Mutations in a minibinder designed against GTP pyrophosphokinase

Target, GTP pyrophosphokinase from a Prolixibacteraceae bacterium (possibly a single domain): MKDLIKWQKGDDEINNYQLKVLTNYIYVFTPKGDILQLPKGSTALDFAYRVHTSVGDRCKGVKINGKMGKIDDELKTGDMIEALLGKKTNVNKNWLDIVKTSFAREHIRKMVKIDDQNF

Starting binder, 66 residues: QPSLFYLELPDGTEIPISEKDFFRILRLYFIFLRAEPVSEEERERRERIFKRALRRIVEEIKAENQ

Predicted starting complex, target first:
Amino acid sequence: MKDLIKWQKGDDEINNYQLKVLTNYIYVFTPKGDILQLPKGSTALDFAYRVHTSVGDRCKGVKINGKMGKIDDELKTGDMIEALLGKKTNVNKNWLDIVKTSFAREHIRKMVKIDDQNF
Amino acid sequence: QPSLFYLELPDGTEIPISEKDFFRILRLYFIFLRAEPVSEEERERRERIFKRALRRIVEEIKAENQ
């Protein structure tokens, strides 16, 4: 499976360059320009957890390439993602169906299990 | 062995590129095409600069592959 990155503007000769990535990873940006590596198929929520577990836990929405997106949107190489954070954690069981990475899934399971054990 | 990264040129030719050159180009892509410009004039200026920089990088890669 290949990722293609096109320069987005018109029919200019330069705009016909493309990067092809043959790895099992995608490479995405933070708003500051840091590059994060994620497995292919990762969602915006996986990105939030890849930044930090507290960012994932507090995530209430995302912007993808400057536009409002969904936390379950699948990412591709070249995307810029901004996690929108609330004041409190928002973790719930439904997030296990959203994340694709083991590190996010394992952390969400712990958070959901801890919440149940408080009773 | 096949490279994990390729650059496709406007004529459809694919050239293998190093991981270093892949990230170099990807960072240029961020600077010029993902970072939000303040105006359409700034966007157009960034594209001209990006196109020039990319052409130079391509020439360097072609020269190294000879």
């Amino acid at each position: 499976m290949k990722d293609l990155i096109k320069w987005q503007k018109g029919d200019d000769e330069i705009n016909n360059y493309q990067l092809k990535v043959l790895t099992n990873y995608i490479y995405v940006f933070t708003p500051k320009g840091d590059i994060l590596q994620l497995p292919k198929g990762s969602t915006a929520l996986d990105f939030a957890y890849r930044v930090h577990t507290s960012v994932g836990d507090r995530c209430k929405g995302v912007k993808i390439n400057g536009k409002m997106g969904k936390i379950d949107d699948e990412l591709k190489t070249g995307d810029m993602i901004e996690a929108l954070l609330g004041k409190k954690t928002n973790v719930n069981k439904n997030w296990l169906d959203i994340v694709k990475t083991s590190f996010a899934r394992e952390h969400i399971r712990k958070m959901v299990k801890i919440d149940d054990q408080n009773f | 062995q096949p490279s994990l990264f390729y650059l496709e040129l406007p004529d459809g030719t694919e050239i293998p590129i190093s991981e270093k050159d892949f990230f170099r180009i990807l960072r240029l892509y961020f600077i010029f095409l993902r970072a939000e410009p303040v105006s359409e004039e700034e966007r157009e200026r960034r594209e001209r600069i990006f196109k020039r920089a990319l052409r130079r990088i391509v020439e360097e890669i072609k020269a190294e592959n000879q």

Binding was never measured; all structures and effects described here are computed predictions.

1. In this binder, Y6E was predicted to leave binding about the same as in the starting design, which remained the reference (the best design so far). Tyrosine and glutamate at this first-strand position both formed a backbone hydrogen bond with target K20 and lay against target L22. Strand pairing depends on main-chain atoms, which may explain why such a different side chain was tolerated.

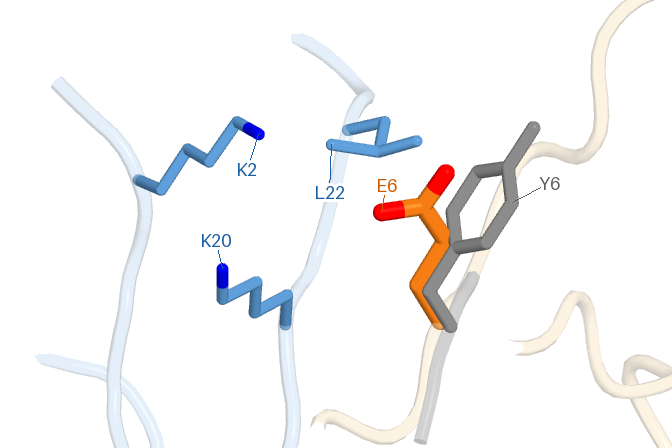
Y6E beside target K2, K20 and L22, with the old side chain in gray, the new one in orange and target residues in blue. Only one of the repeated predictions is pictured each time, with dashes for its possible hydrogen bonds; a bond that most other predictions lack is treated as absent in the text.

2. With S3F, the binder was predicted to hold the target much as the reference did. Position 3 lies in the N-terminal loop, where serine and phenylalanine alike only grazed target L22. The added ring apparently found no surface to bury itself against, and the mutation was not kept.

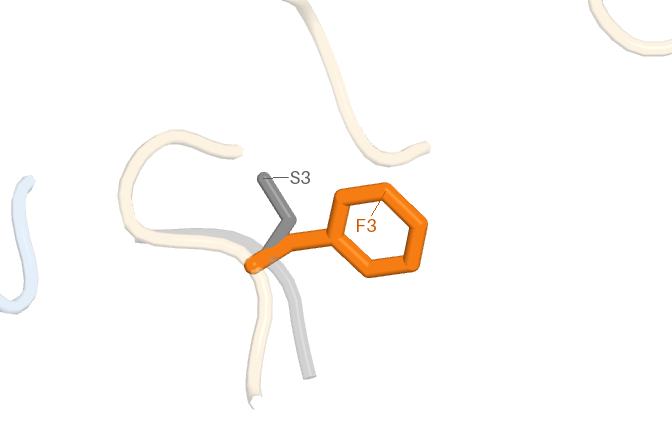
S3F, with no target residue near enough to be drawn.

3. Given F30Y and R55D, the binder engaged the target more readily in the prediction. In the first helix, Y30 kept the phenylalanine's packing against target F29 and G33, gave up target K32 and M80, and formed hydrogen bonds to the backbone of target P31 and G33. In the second helix, R55 had hardly reached target E13 and Y17, whereas D55 made a hydrogen bond with that tyrosine. Either new polar contact could have helped, and both mutations entered the reference.

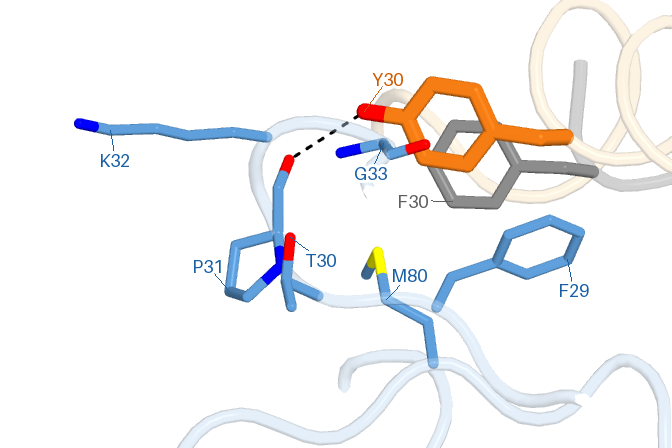
F30Y among target F29, T30, P31, K32, G33 and M80.

4. The F23L variant was predicted to bind less strongly than the reference and was discarded. Leucine at this first-helix position met the same target residues as phenylalanine, Y27 and I35. A broad aromatic ring may cover that hydrophobic patch better, although the unchanged partners leave this uncertain.

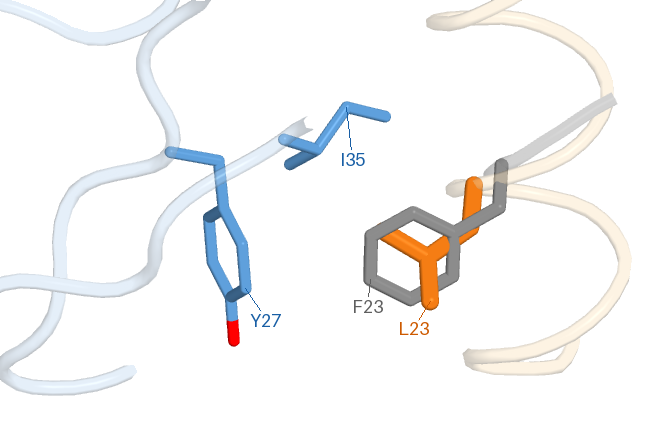
F23L next to target Y27 and I35.

5. Y29H reduced predicted binding and was not retained. From the first helix, Y29 had rested against target W7, F29 and G78, but histidine reached only G78. Binder R34 also lost its contact with target F29. The smaller, more polar ring seemed a poor substitute between the target's aromatic side chains.

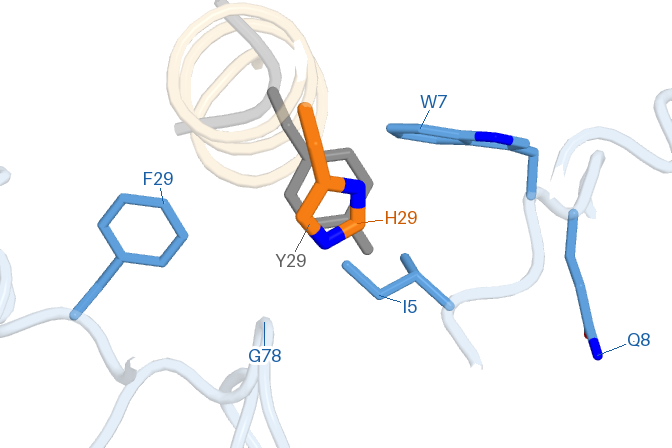
Y29H with target I5, W7, Q8, F29 and G78.

6. With P10L and Y30L, the binder was predicted to bind far more loosely, and the pair was rejected. In the reference, P10 in the loop after the first strand lay against target N16 and Y17, while Y30 supplied packing and hydrogen bonds to the target backbone. The variant could not be placed on the target reliably, so its contacts were unknown. Losing the proline's rigidity, the tyrosine's ring and hydroxyl, or both might have been responsible.

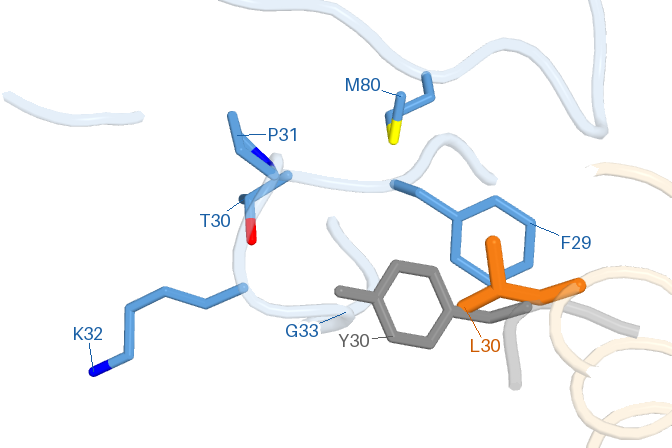
Y30L shown with target F29, P31, K32, G33 and M80.

7. Carrying Y30W and R34I, the binder was expected to engage the target less readily, and the reference stood. W30 spread over target F29, P31, K32, G33 and M80 but lacked the tyrosine's hydrogen bonds. One helical turn along, R34 had packed against target F29, N65 and M80 and hydrogen-bonded to N65 and the G78 backbone; isoleucine kept only F29. Wider packing apparently did not make up for the lost polar contacts, though the cost could not be assigned to either mutation.

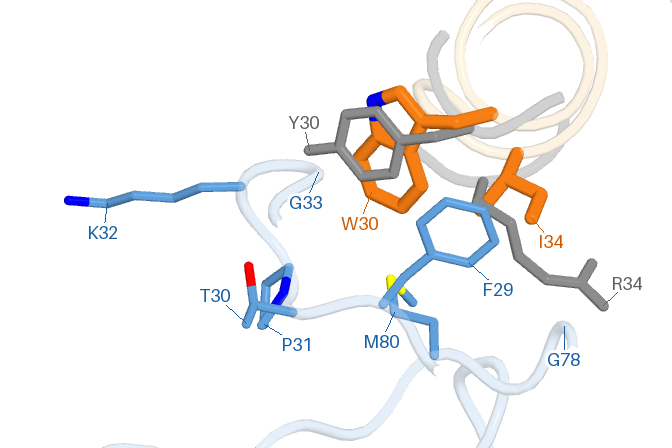
Y30W and R34I near target F29, P31, G33, G78 and M80.

8. The I17L variant appeared in the prediction to bind more strongly and became the reference. This loop residue only brushed target L19, whether as isoleucine or leucine, so its own contacts did not explain the gain. Binder F5 newly reached target Y27, but it had also done so with Y6E and F23L, neither of which brought an improvement.

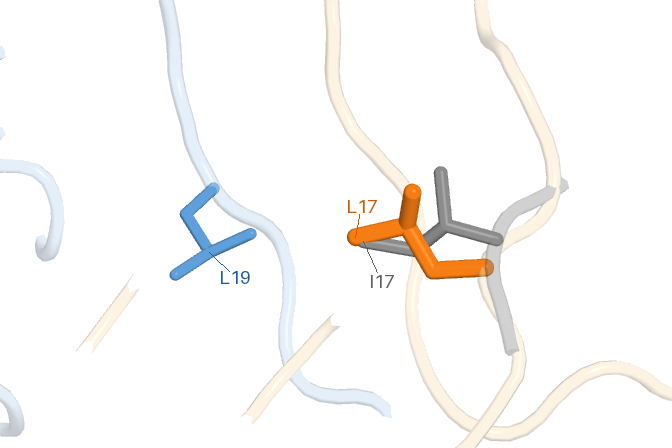
I17L beside target L19.

9. In this binder, R34L lowered predicted binding and was dropped. Like isoleucine before it, leucine touched only target F29, losing the packing against target N65 and M80 and the hydrogen bonds to N65 and the G78 backbone. A new salt bridge between binder E36 and target K9 did not offset the change. Tested alone, this mutation suggested that the site favors arginine's reach and hydrogen-bond donors over a short hydrophobic side chain.

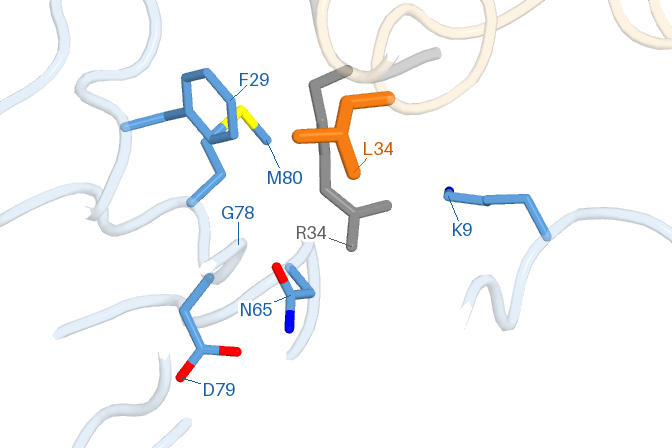
R34L with target K9, F29, N65, G78, D79 and M80.

10. With I25V and L26M together in the first helix, the modelled binding was looser, and the reference was unchanged. V25 kept the isoleucine's contact with target L19 and added target W7. M26 retained target Y27 and F29, left I35, and reached L19 and T77. These contacts offered no clear reason for the decline, and the effects of the two mutations could not be separated.

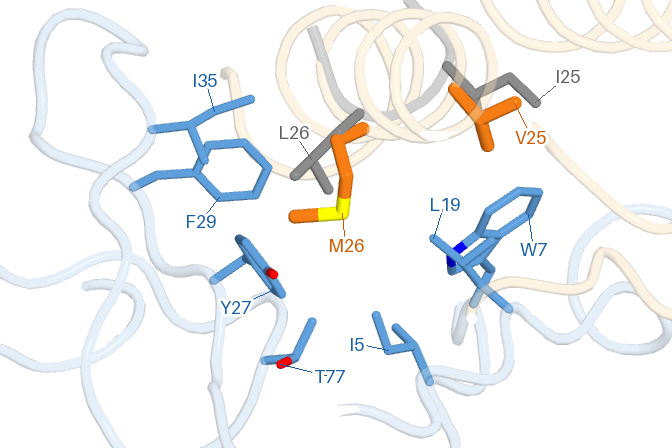
I25V and L26M among target W7, L19, Y27, F29, I35 and T77.

11. When Y29H was tried again, now alongside I17L, the binder was predicted to engage the target less readily and was set aside. This time histidine packed against target W7 and G78 and formed hydrogen bonds to W7 and the G78 backbone. As before, both it and binder R34 lost contact with target F29. The repeat suggested that aromatic packing was worth more here than added hydrogen bonds.

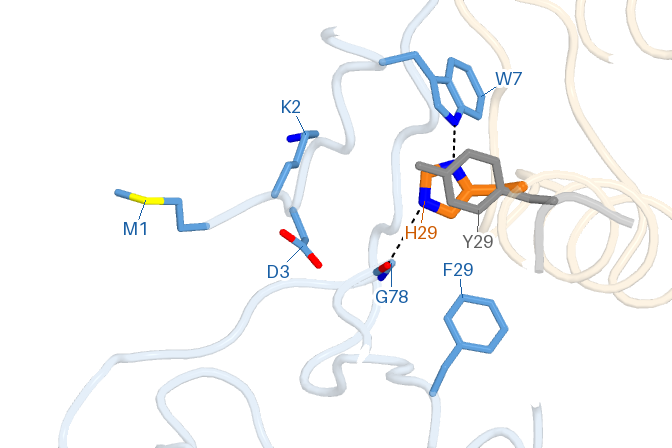
Y29H near target W7, F29 and G78.

12. The variant with L17M and Y29I was computed to bind less strongly than the reference, and neither mutation was kept. M17, like leucine, scarcely met target L19. I29 made only glancing contact with target L19, F29 and G78 and none with W7, and binder E47 came close to the like-charged target D11. The loss of the tyrosine's packing fitted the histidine results, although L17M might also have contributed.

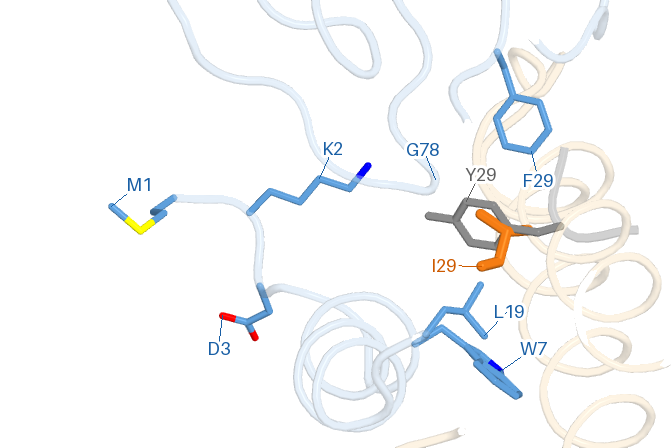
Y29I with target W7, L19, F29 and G78.

13. Together, L26M, K51F and A63R boosted predicted binding, and all three entered the reference. M26 again traded target I35 for L19 and T77 while keeping Y27 and F29. In the second helix, K51 had touched only target Y17, whereas F51 lay against target W7, Q8, K9 and Y17, and nearby binder D55 gained a salt bridge with K9. Position 63, farther along that helix, had no lasting target contact as alanine or arginine. A new ring beside the target's aromatic residues was a plausible source of the gain, but no mutation was isolated. Since L26M had also appeared in a variant predicted to be weaker, its own value remained open.

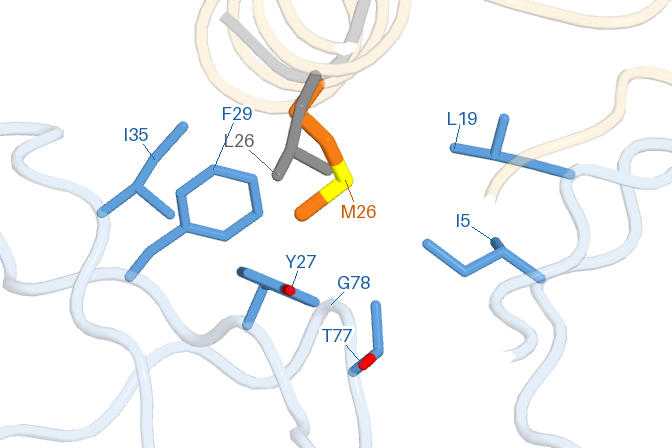
L26M among target I5, L19, Y27, F29, I35, T77 and G78.

14. With L54M, the binder was predicted to hold the target more loosely, so leucine was retained. From the second helix, L54 had packed against both target W7 and Y17, while methionine met only Y17. The salt bridge from binder D55 to target K9 also disappeared. The branched leucine probably fitted this aromatic surface better than the more flexible methionine.

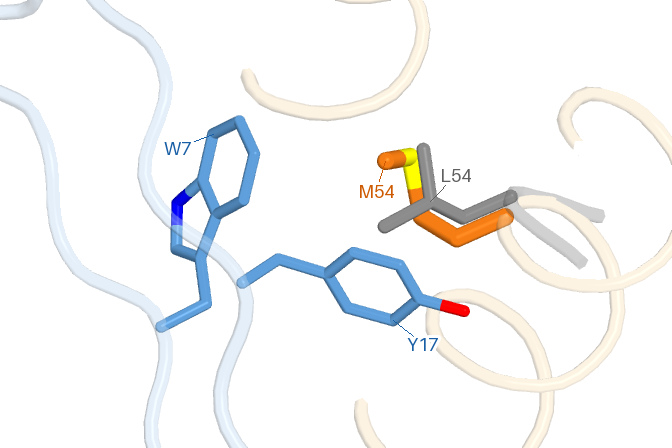
L54M next to target W7 and Y17.

15. Bearing L7M and E14F, the binder engaged the target far less readily in the prediction, and both were rejected. In the first strand, M7 kept the leucine's contacts with target Y17 and L19 and added W7. In the second strand, F14 lay against target K20 but could not form the salt bridge that E14 had made with it. Losing this charge pair was a possible cause, though methionine may also have disturbed the strand's fit, since binder F5 lost contact with target T23.

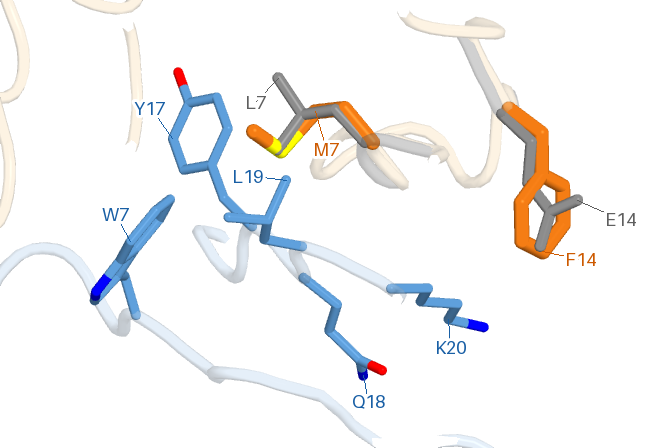
L7M and E14F with target W7, Y17, Q18, L19 and K20.

16. The F5M variant was predicted to bind much less strongly than the reference and was not kept. At the start of the first strand, F5 had covered target V21, T23 and Y27, whereas methionine touched only Y27. Contacts from binder L7 to target L19 and from binder R34 to target F29 were also lost. So large an effect from one mutation suggested that the ring anchored this end of the paired strands.

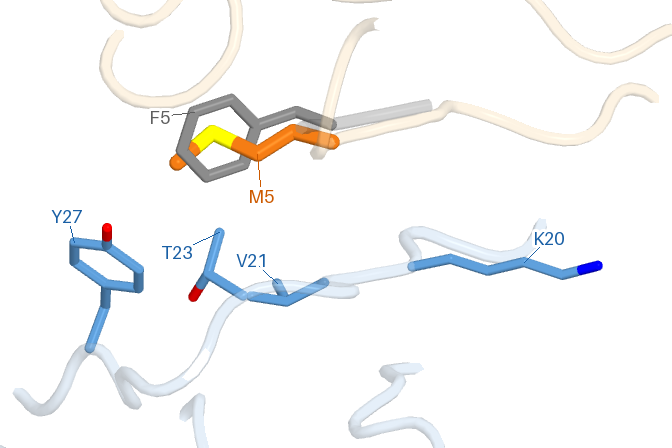
F5M beside target K20, V21, T23 and Y27.

The best design overall was variant 13, which carried I17L, L26M, F30Y, K51F, R55D and A63R. Its interface was modelled with confidence, and it was predicted to bind far better than the starting design.

Final binder: QPSLFYLELPDGTEIPLSEKDFFRIMRLYYIFLRAEPVSEEERERRERIFFRALDRIVEEIKRENQ

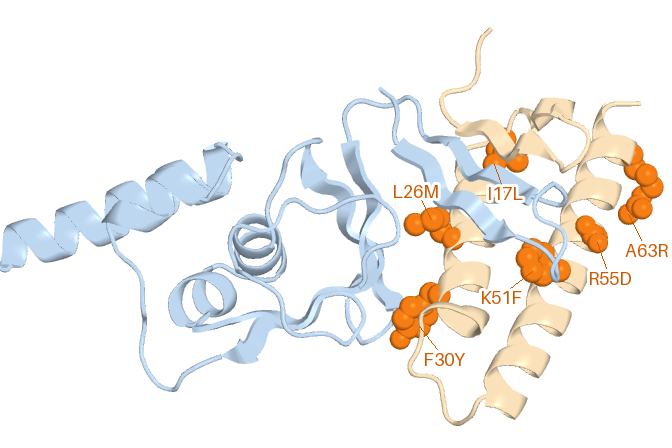
The final complex, with the target in pale blue, the binder in pale orange and side chains that differ from the start as orange spheres.

Against this target, the predictions favored a binder strand paired through the backbones of L4, Y6 and E8 with target L22, K20 and Q18. Along it, they favored an aromatic ring at binder position 5, over target V21, T23 and Y27, while position 6 accepted either tyrosine or glutamate. The best design also kept L7 and P10 against target Y17, and acidic E8 and E14 beside target K20, although these residues were never varied alone.

In the first helix, the predictions favored phenylalanine at binder position 23 against target Y27 and I35, and tyrosine at 29 against target W7 and F29. Hydrogen-bond donors suited the neighboring sites, with binder Y30 reaching the backbone of target P31 and G33 and binder R34 that of target G78. In the second helix, leucine was preferred at 54 against target W7 and Y17. Binder F51 on the same patch and D55 beside target K9 and Y17 were supported only as parts of combined changes. Leucine at binder position 17 was favored for no evident reason.

The predictions argued against replacing the binder's rings at 5, 23 and 29 with smaller or more flexible side chains, exchanging R34 for a short hydrophobic residue, or putting methionine at 54. The pairs P10L with Y30L and L7M with E14F were especially unfavorable, and added bulk at peripheral position 3 brought no predicted benefit.